# A nanobody interface with a Pseudomonas Hpt domain

## The starting design

The starting design is a 124-residue nanobody modelled against a largely helical surface of an Hpt domain-containing protein from Pseudomonas.

Target sequence: MVFFNRGCLEAVTKGERLAQYDLLAALLESGREDYAKLQVYLKKPDRTELREFSSKLRGVALVVGSEFLVKACVRLEKACASPDSNLEQIYRDGHFLKFNMEVFERAISAELASRN

Starting nanobody: QVQLQESGGGLVQAGGSLRLSCAASEHTSSIFVAGWFRQAPGKEREFVAAILTDDGETYYADSVKGRFTISRDNAKRTQYLQMSSLKPEDTAVYYCAALIRPPGGGYYDYERYWGQGTQVTVSS

Predicted starting complex, target first:
């Protein structure tokens, strides 16, 4: 369950296929919006903004059962919260999250395509 | 100019093993994430495995967990994919990937790079 868990998707939507499709479509749209926000944040990182961003995204990742995205969010949250983290660590973990979001988008797109 | 080059692909029988390698051509760049993707005919490129160079943490697609192992030799700037218990459904072109800060770039200049791919064919 690297990017999303079909079992989690089933549970949240109570097995209704139209609801699953709608949730996946909403995840794709919001994911693309969040990806664009992250790109802006990474031009001039603010620890508070990035921490709040990654915390919110971790919540979404937990709902869909994405282990890889959860770990990327946790890394960035920790880097932003730690007074010992330097700016390079924040950029590295931010770009790791960006990478994860690109792979997540592809996985959701593929799942939607398979349901047509 | 950073280039990634895969090697170690080939034809193998089901149940067999292969080890893929990927080397970066440039040693002054910072490689942060090293990974492998694969693409079977008519399918989208999919994630296989990744390793972070800072702490060695690894990630695997569910379809390969327990069978594939990613590793990296930072001194050689080479990542490896050890594939075991291979199945016909593992047949694909395998691409190495990396998240790299290129030479002369600032710490905000990370880019994703791809290798050219190496064919793995698993016969039954």
């Amino acid at each position: 369950m690297v990017f999303f868990n079909r079992g989690c998707l089933e549970a949240v939507t109570k097995g209704e296929r139209l609801a699953q499709y709608d949730l996946l479509a909403a995840l794709l749209e919001s994911g693309r919006e969040d990806y664009a926000k992250l790109q802006v944040y990474l031009k001039k990182p603010d620890r508070t903004e990035l921490r709040e961003f990654s915390s919110k995204l971790r919540g979404v990742a937990l709902v869909v059962g994405s282990e890889f995205l959860v770990k990327a969010c946790v890394r960035l949250e920790k880097a932003c919260a730690s007074p010992d983290s330097n700016l390079e660590q924040i950029y590295r973990d931010g770009h790791f999250l960006k990478f994860n979001m690109e792979v997540f988008e592809r996985a959701i797109s593929a799942e939607l395509a398979s349901r047509n | 100019q950073v280039q990634l080059q895969e090697s170690g692909g080939g034809l193998v029988q089901a149940g067999g093993s292969l080890r893929l390698s990927c080397a970066a051509s440039e040693h002054t760049s910072s490689i942060f994430v090293a990974g492998w993707f694969r693409q079977a005919p008519g399918k989208e490129r999919e994630f296989v495995a990744a390793i972070l160079t800072d702490d060695g943490e690894t990630y695997y697609a569910d379809s390969v967990k327990g069978r594939f192992t990613i590793s990296r030799d930072n001194a050689k700037r080479t990542q490896y994919l050890q594939m075991s218990s291979l199945k016909p459904e593992d047949t694909a072109v395998y691409y190495c990937a990396a998240l790299i800060r290129p030479p002369g770039g600032g710490y905000y200049d990370y880019e994703r790079y791809w290798g050219q791919g190496t064919q793995v064919t698993v016969s039954s």

Numbering is sequential along each chain, not by an antibody scheme. All structures here are computed, and every gain, loss or lack of effect is likewise an estimate and not a measurement.

The nanobody's CDR1 covers target Arg92 and Phe96, while CDR2 aspartates form salt bridges with target Arg75 and Arg92. CDR3 lies along target Tyr91, His95 and Phe99, pairing arginines with Glu88 and Glu102. Framework phenylalanines reach target Phe68, Phe99, Val103 and the N-terminus.

Each variant is made from the best design so far and compared with it. Changes always refer to nanobody residues.

## The loops around target Arg92, His95 and Phe96

F32Q, in CDR1, is predicted to weaken binding. Phe32 packs on target Arg92 and Phe96, whereas glutamine keeps only Arg92. The loss of ring-to-ring packing is the likely cost.

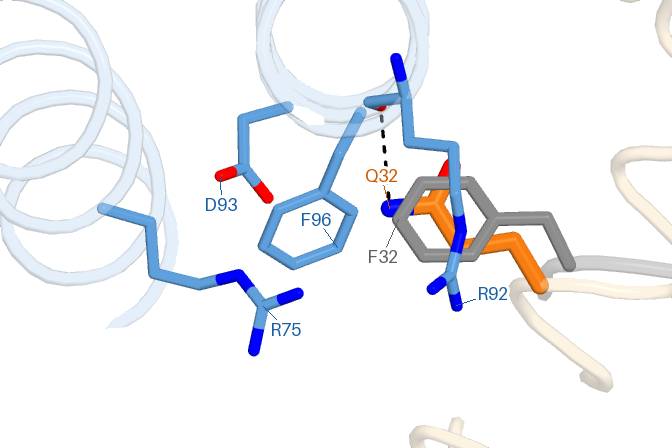
F32Q near target Arg75, Arg92, Asp93 and Phe96, with the old side chain in gray, the new one in orange and target residues in blue. Throughout, dashed lines are the polar contacts of just the one model drawn; some don't hold up in repeat predictions, and the text doesn't count them.

With L99A, in CDR3, the modelled interface deteriorates sharply. Leu99 rests against target His95, and the alanine variant has no reliable docked position. A methyl group may be too small to fill this space.

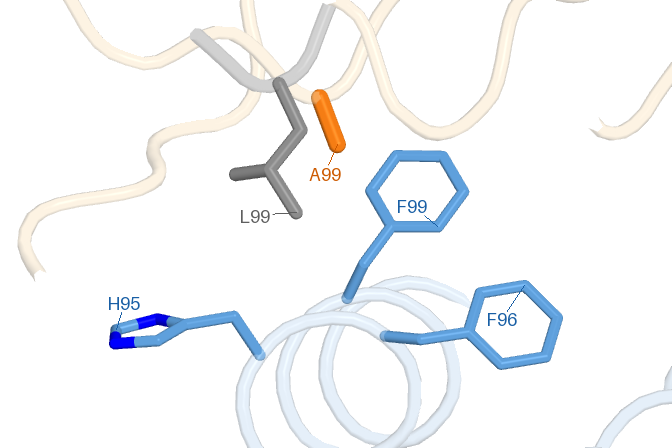
L99A with target His95, Phe96 and Phe99.

L99G is also predicted to weaken binding greatly, again leaving the placement uncertain. Glycine removes the side chain that meets target His95 and may loosen the loop as well.

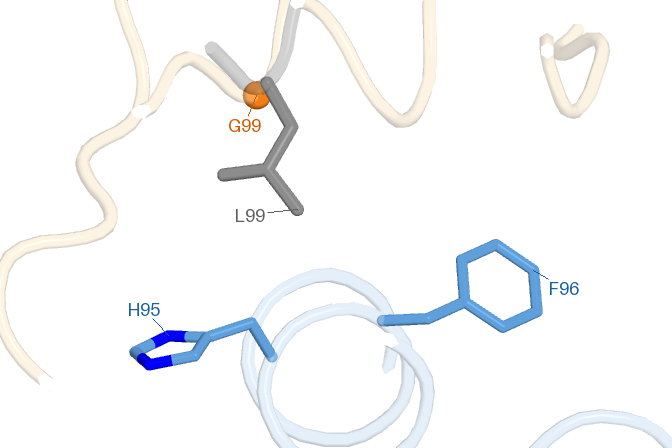
L99G with target His95 and Phe96.

R101H, in CDR3, leaves predicted binding about the same. Arg101 forms a salt bridge with target Glu88, while histidine makes no lasting contact, suggesting that this charge pair contributes little. Arginine stays.

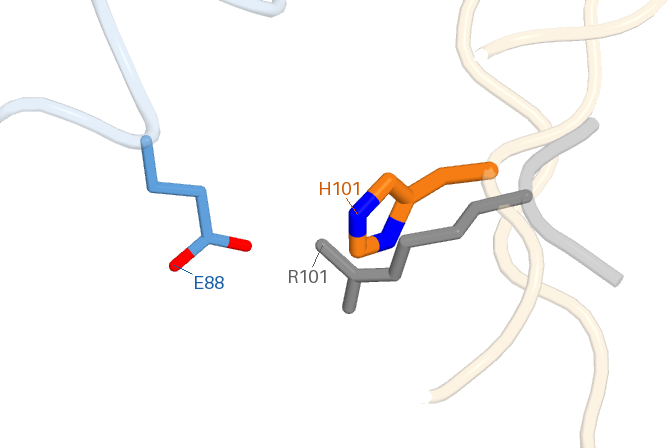
R101H with target Glu88.

The modelled interface is similarly unaffected overall by L52N, in CDR2. Leucine packs on target Arg75 and Phe96, which the polar asparagine only grazes. New packing may compensate, as nanobody Val33 and Ala50 reach target Phe99 and nanobody Phe47 reaches target Val103. Leucine stays.

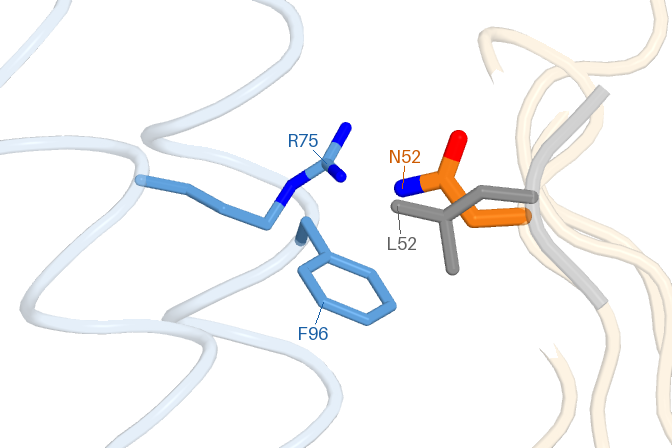
L52N with target Arg75 and Phe96.

## The flanks of CDR3 and the neighbouring loops

R112K, in CDR3, is predicted to strengthen binding and is carried forward. Like arginine, lysine packs on target Phe99, pairs with Glu102 and sits near the like charge of Arg106. Nanobody Phe47 gains packing on target Val103, but it does so with L52N too, so the contacts do not clearly explain the gain.

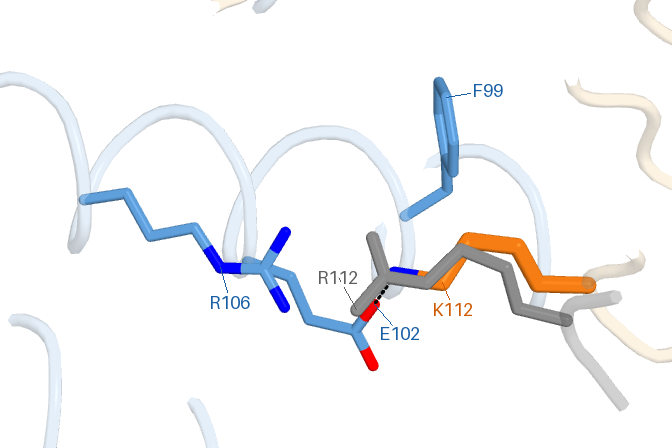
R112K with target Phe99, Glu102 and Arg106.

When Y107K, Y108M and K112M are combined in CDR3, the modelled interface deteriorates. Tyr107 packs on target Leu87, Glu88 and Tyr91, while its lysine replacement finds no stable partner. Met108 keeps the contact with target Tyr91 and adds Glu88. Met112 still meets target Phe99 but cannot form the Glu102 salt bridge. Either loss could matter, and this variant does not separate them.

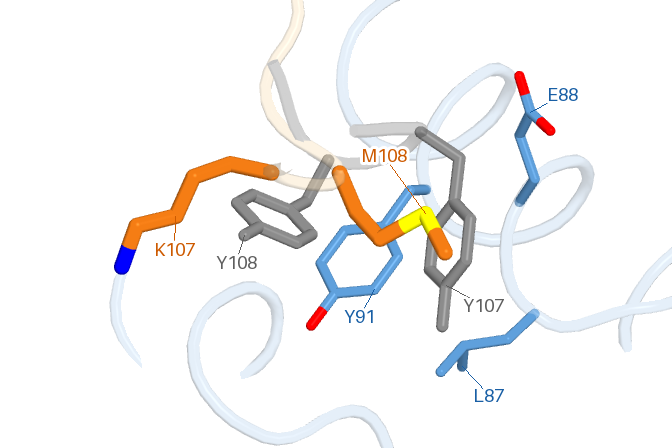
Y108M and Y107K with target Leu87, Glu88 and Tyr91.

S29G, in CDR1, has little effect on predicted binding and is not kept. Neither residue makes steady contact with the target. Added packing by nanobody Phe47 and Asp62 on target Val2 and Met1 brings no net benefit.

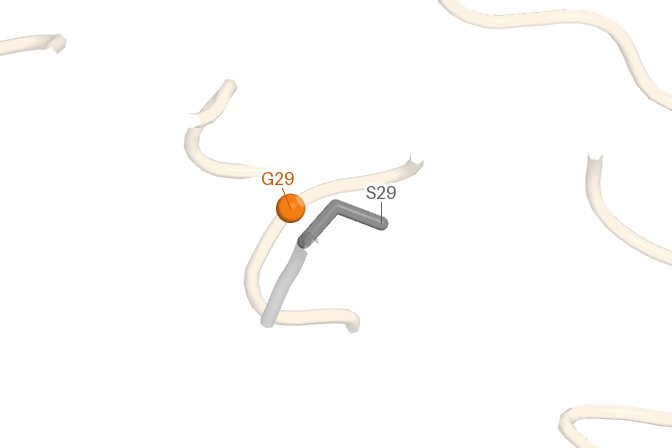
S29G, with no target residue close enough to be drawn.

Together, D54E and E57K in CDR2 and L99Y in CDR3 are predicted to weaken binding severely. Beforehand, Asp54 bridges target Arg75 and Arg92, Glu57 brushes target Lys71, and Leu99 packs on target His95. The variant has no dependable pose. Tyrosine may crowd the site, glutamate may misplace the charge, or lysine may be repelled by this basic patch, but no single change can be blamed.

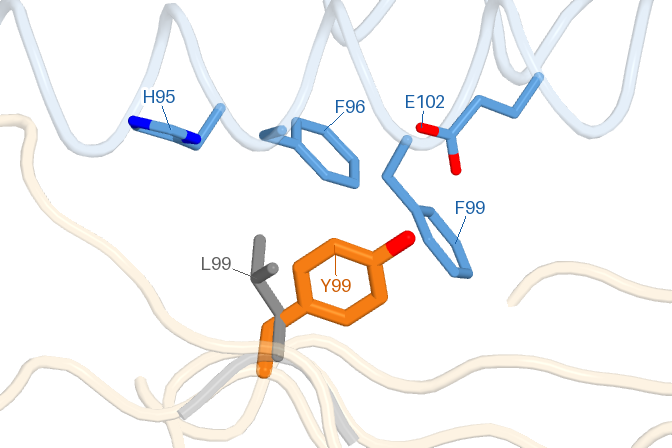
L99Y with target His95, Phe96, Phe99 and Glu102, the variant laid onto the earlier design's pose.

With E57D in CDR2 and Y107R and E111Y in CDR3, the modelled interface improves, and all three are carried forward. Arg107 trades the tyrosine's packing on target Leu87, Glu88 and Tyr91 for a hydrogen bond to the backbone of target Lys43, and nanobody Tyr108 picks up target Glu88. Asp57 gives up the faint touch on target Lys71, while position 111 has no steady contact before or after. Arginine's long reach to the backbone is a plausible contributor, but its effect is not isolated.

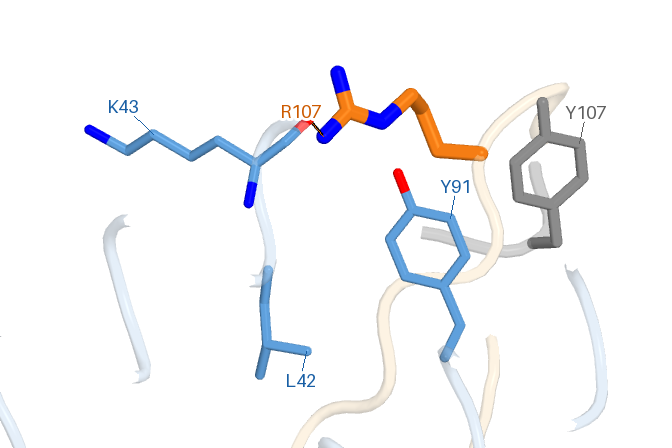
Y107R with target Leu42, Lys43 and Tyr91, the old binder laid onto the new pose.

## Ring packing and the CDR3 segment along target Tyr91 to Glu102

F32H is predicted to weaken binding. In the best design so far, Phe32 packs on target Arg75, Arg92 and Phe96. Histidine packs only on Arg92, though it adds hydrogen bonds to that residue and its backbone. As with glutamine, a polar side chain appears unable to replace the broad hydrophobic contact.

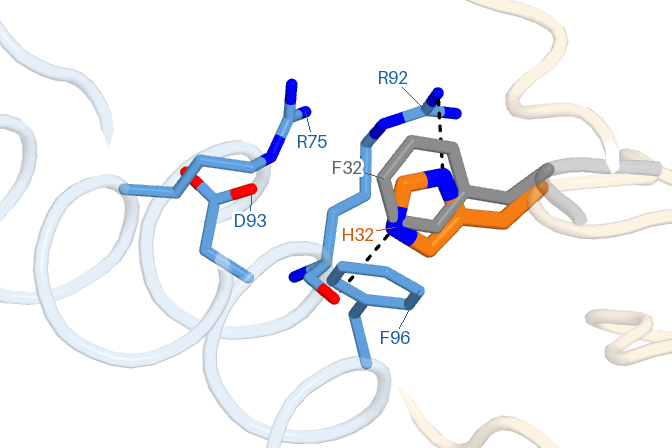
F32H with target Arg75, Arg92, Asp93 and Phe96.

The modelled interface improves with G106E, in CDR3, and the change is kept. Neither glycine nor glutamate holds a contact with the target. However, nanobody Asp109 gains a hydrogen bond to target His95, and nanobody Val33 gains packing on target Phe99. The effect may be indirect, perhaps through a less flexible loop.

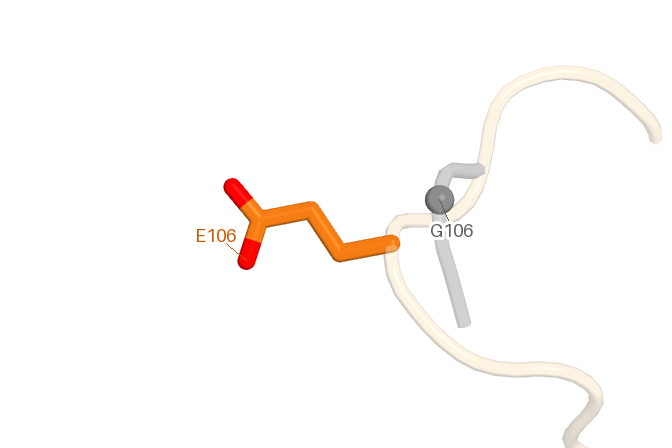
G106E, with no target residue near enough to be drawn.

Y110Q is predicted to weaken binding substantially. Tyr110 packs on target Arg92 and His95 and makes a backbone hydrogen bond with His95, and glutamine retains none of this. Nanobody Asp54 also loses its salt bridge to target Arg92, Tyr59 leaves target Phe96, and Leu99 shifts from target His95 to Phe99. The ring seems to hold the surrounding interface in register.

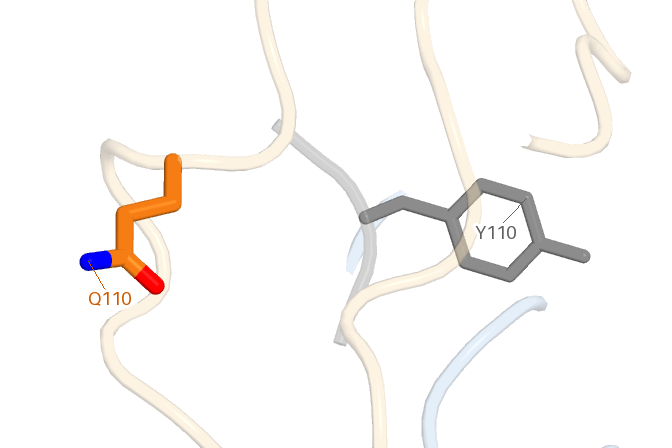
Y110Q, the old binder laid onto the new pose, with no target residue close enough to be drawn.

Under K112S, the modelled interface deteriorates. Serine still touches target Phe99 but loses the salt bridge to Glu102. Packing of nanobody Val33 on target Phe99 and of Phe47 on target Val103 also disappears, and new contacts elsewhere, including nanobody Lys65 with target Glu67, do not make up for it. A long, positive side chain appears to suit this site.

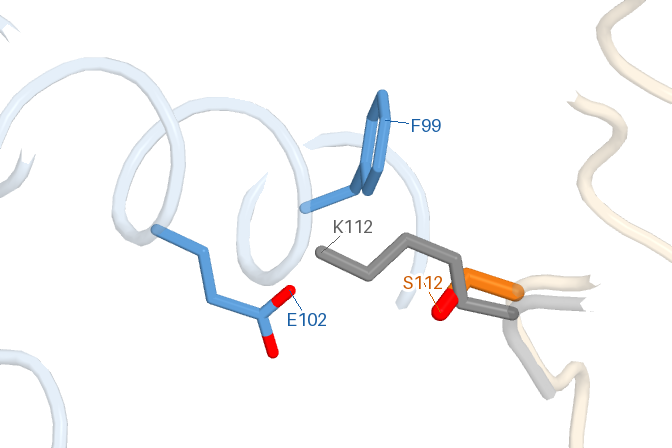
K112S with target Phe99 and Glu102.

Y108V is predicted to weaken binding. Tyrosine spans target Leu87, Glu88 and Tyr91, whereas the shorter valine packs only on Tyr91 and makes a backbone hydrogen bond with His95. Nanobody Val33, Arg107 and Asp109 lose contacts too, suggesting that the ring supports more than its own patch.

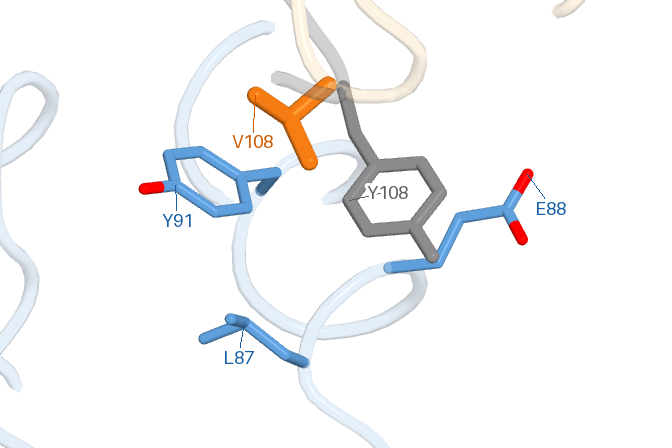
Y108V with target Leu87, Glu88 and Tyr91.

With D109G, the modelled interface deteriorates. Aspartate packs against and hydrogen-bonds to target His95, and glycine does neither. Nanobody Tyr59 and Arg107 also lose their packing on target Phe96 and Tyr91, respectively. Both the missing hydrogen bond and added loop flexibility may contribute.

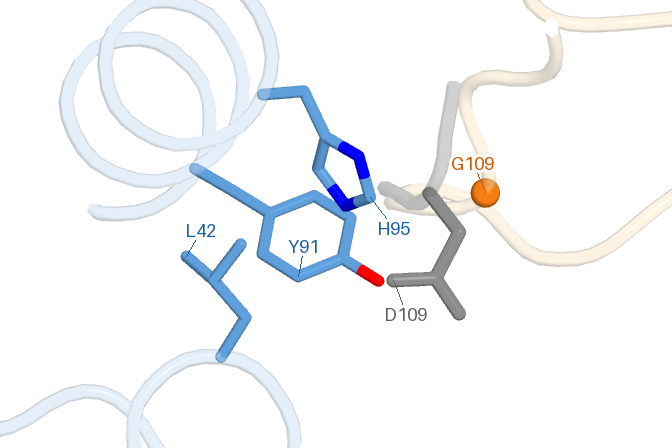
D109G with target Leu42, Tyr91 and His95.

## The resulting complex

The best design overall carries E57D, G106E, Y107R, E111Y and R112K. Its modelled interface is confidently placed, and it is predicted to bind much more strongly than the starting design.

Final nanobody: QVQLQESGGGLVQAGGSLRLSCAASEHTSSIFVAGWFRQAPGKEREFVAAILTDDGDTYYADSVKGRFTISRDNAKRTQYLQMSSLKPEDTAVYYCAALIRPPGGERYDYYKYWGQGTQVTVSS

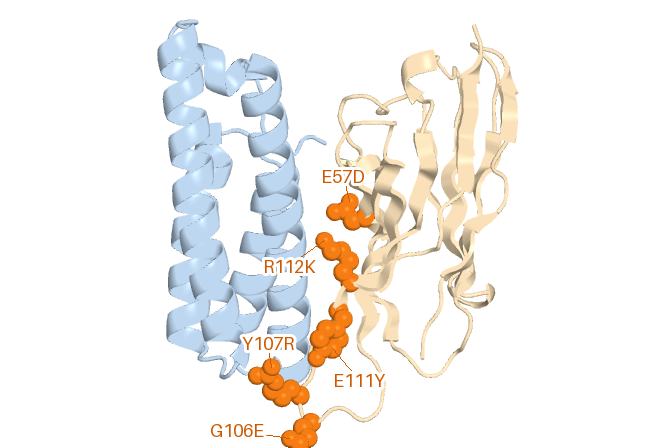
The whole final complex, with the target in pale blue, the nanobody in pale orange and side chains that differ from the start as orange spheres.

## What the predictions favor on this target

The predictions favor hydrophobic and aromatic cover over target Tyr91, Arg92, His95 and Phe96. On the nanobody, this means leucine at 99 and tyrosine at 110, the positions most sensitive to single changes, with phenylalanine at 32 and tyrosine at 108.

Around this core, they favor nanobody Asp109 bonding to target His95 and Lys112 pairing with target Glu102. Glu106 helps without steady contact, while Arg107 is supported only in combination with Asp57 and Tyr111. Nanobody Asp54 and Asp55 complement the target's Arg75 and Arg92 patch, although neither is tested alone. Positions 29, 52 and 101 tolerate the changes tried.

The changes to avoid are small residues at 99, polar replacements for the rings at 32 and 110, a short side chain at 108, glycine at 109 and loss of the positive charge at 112.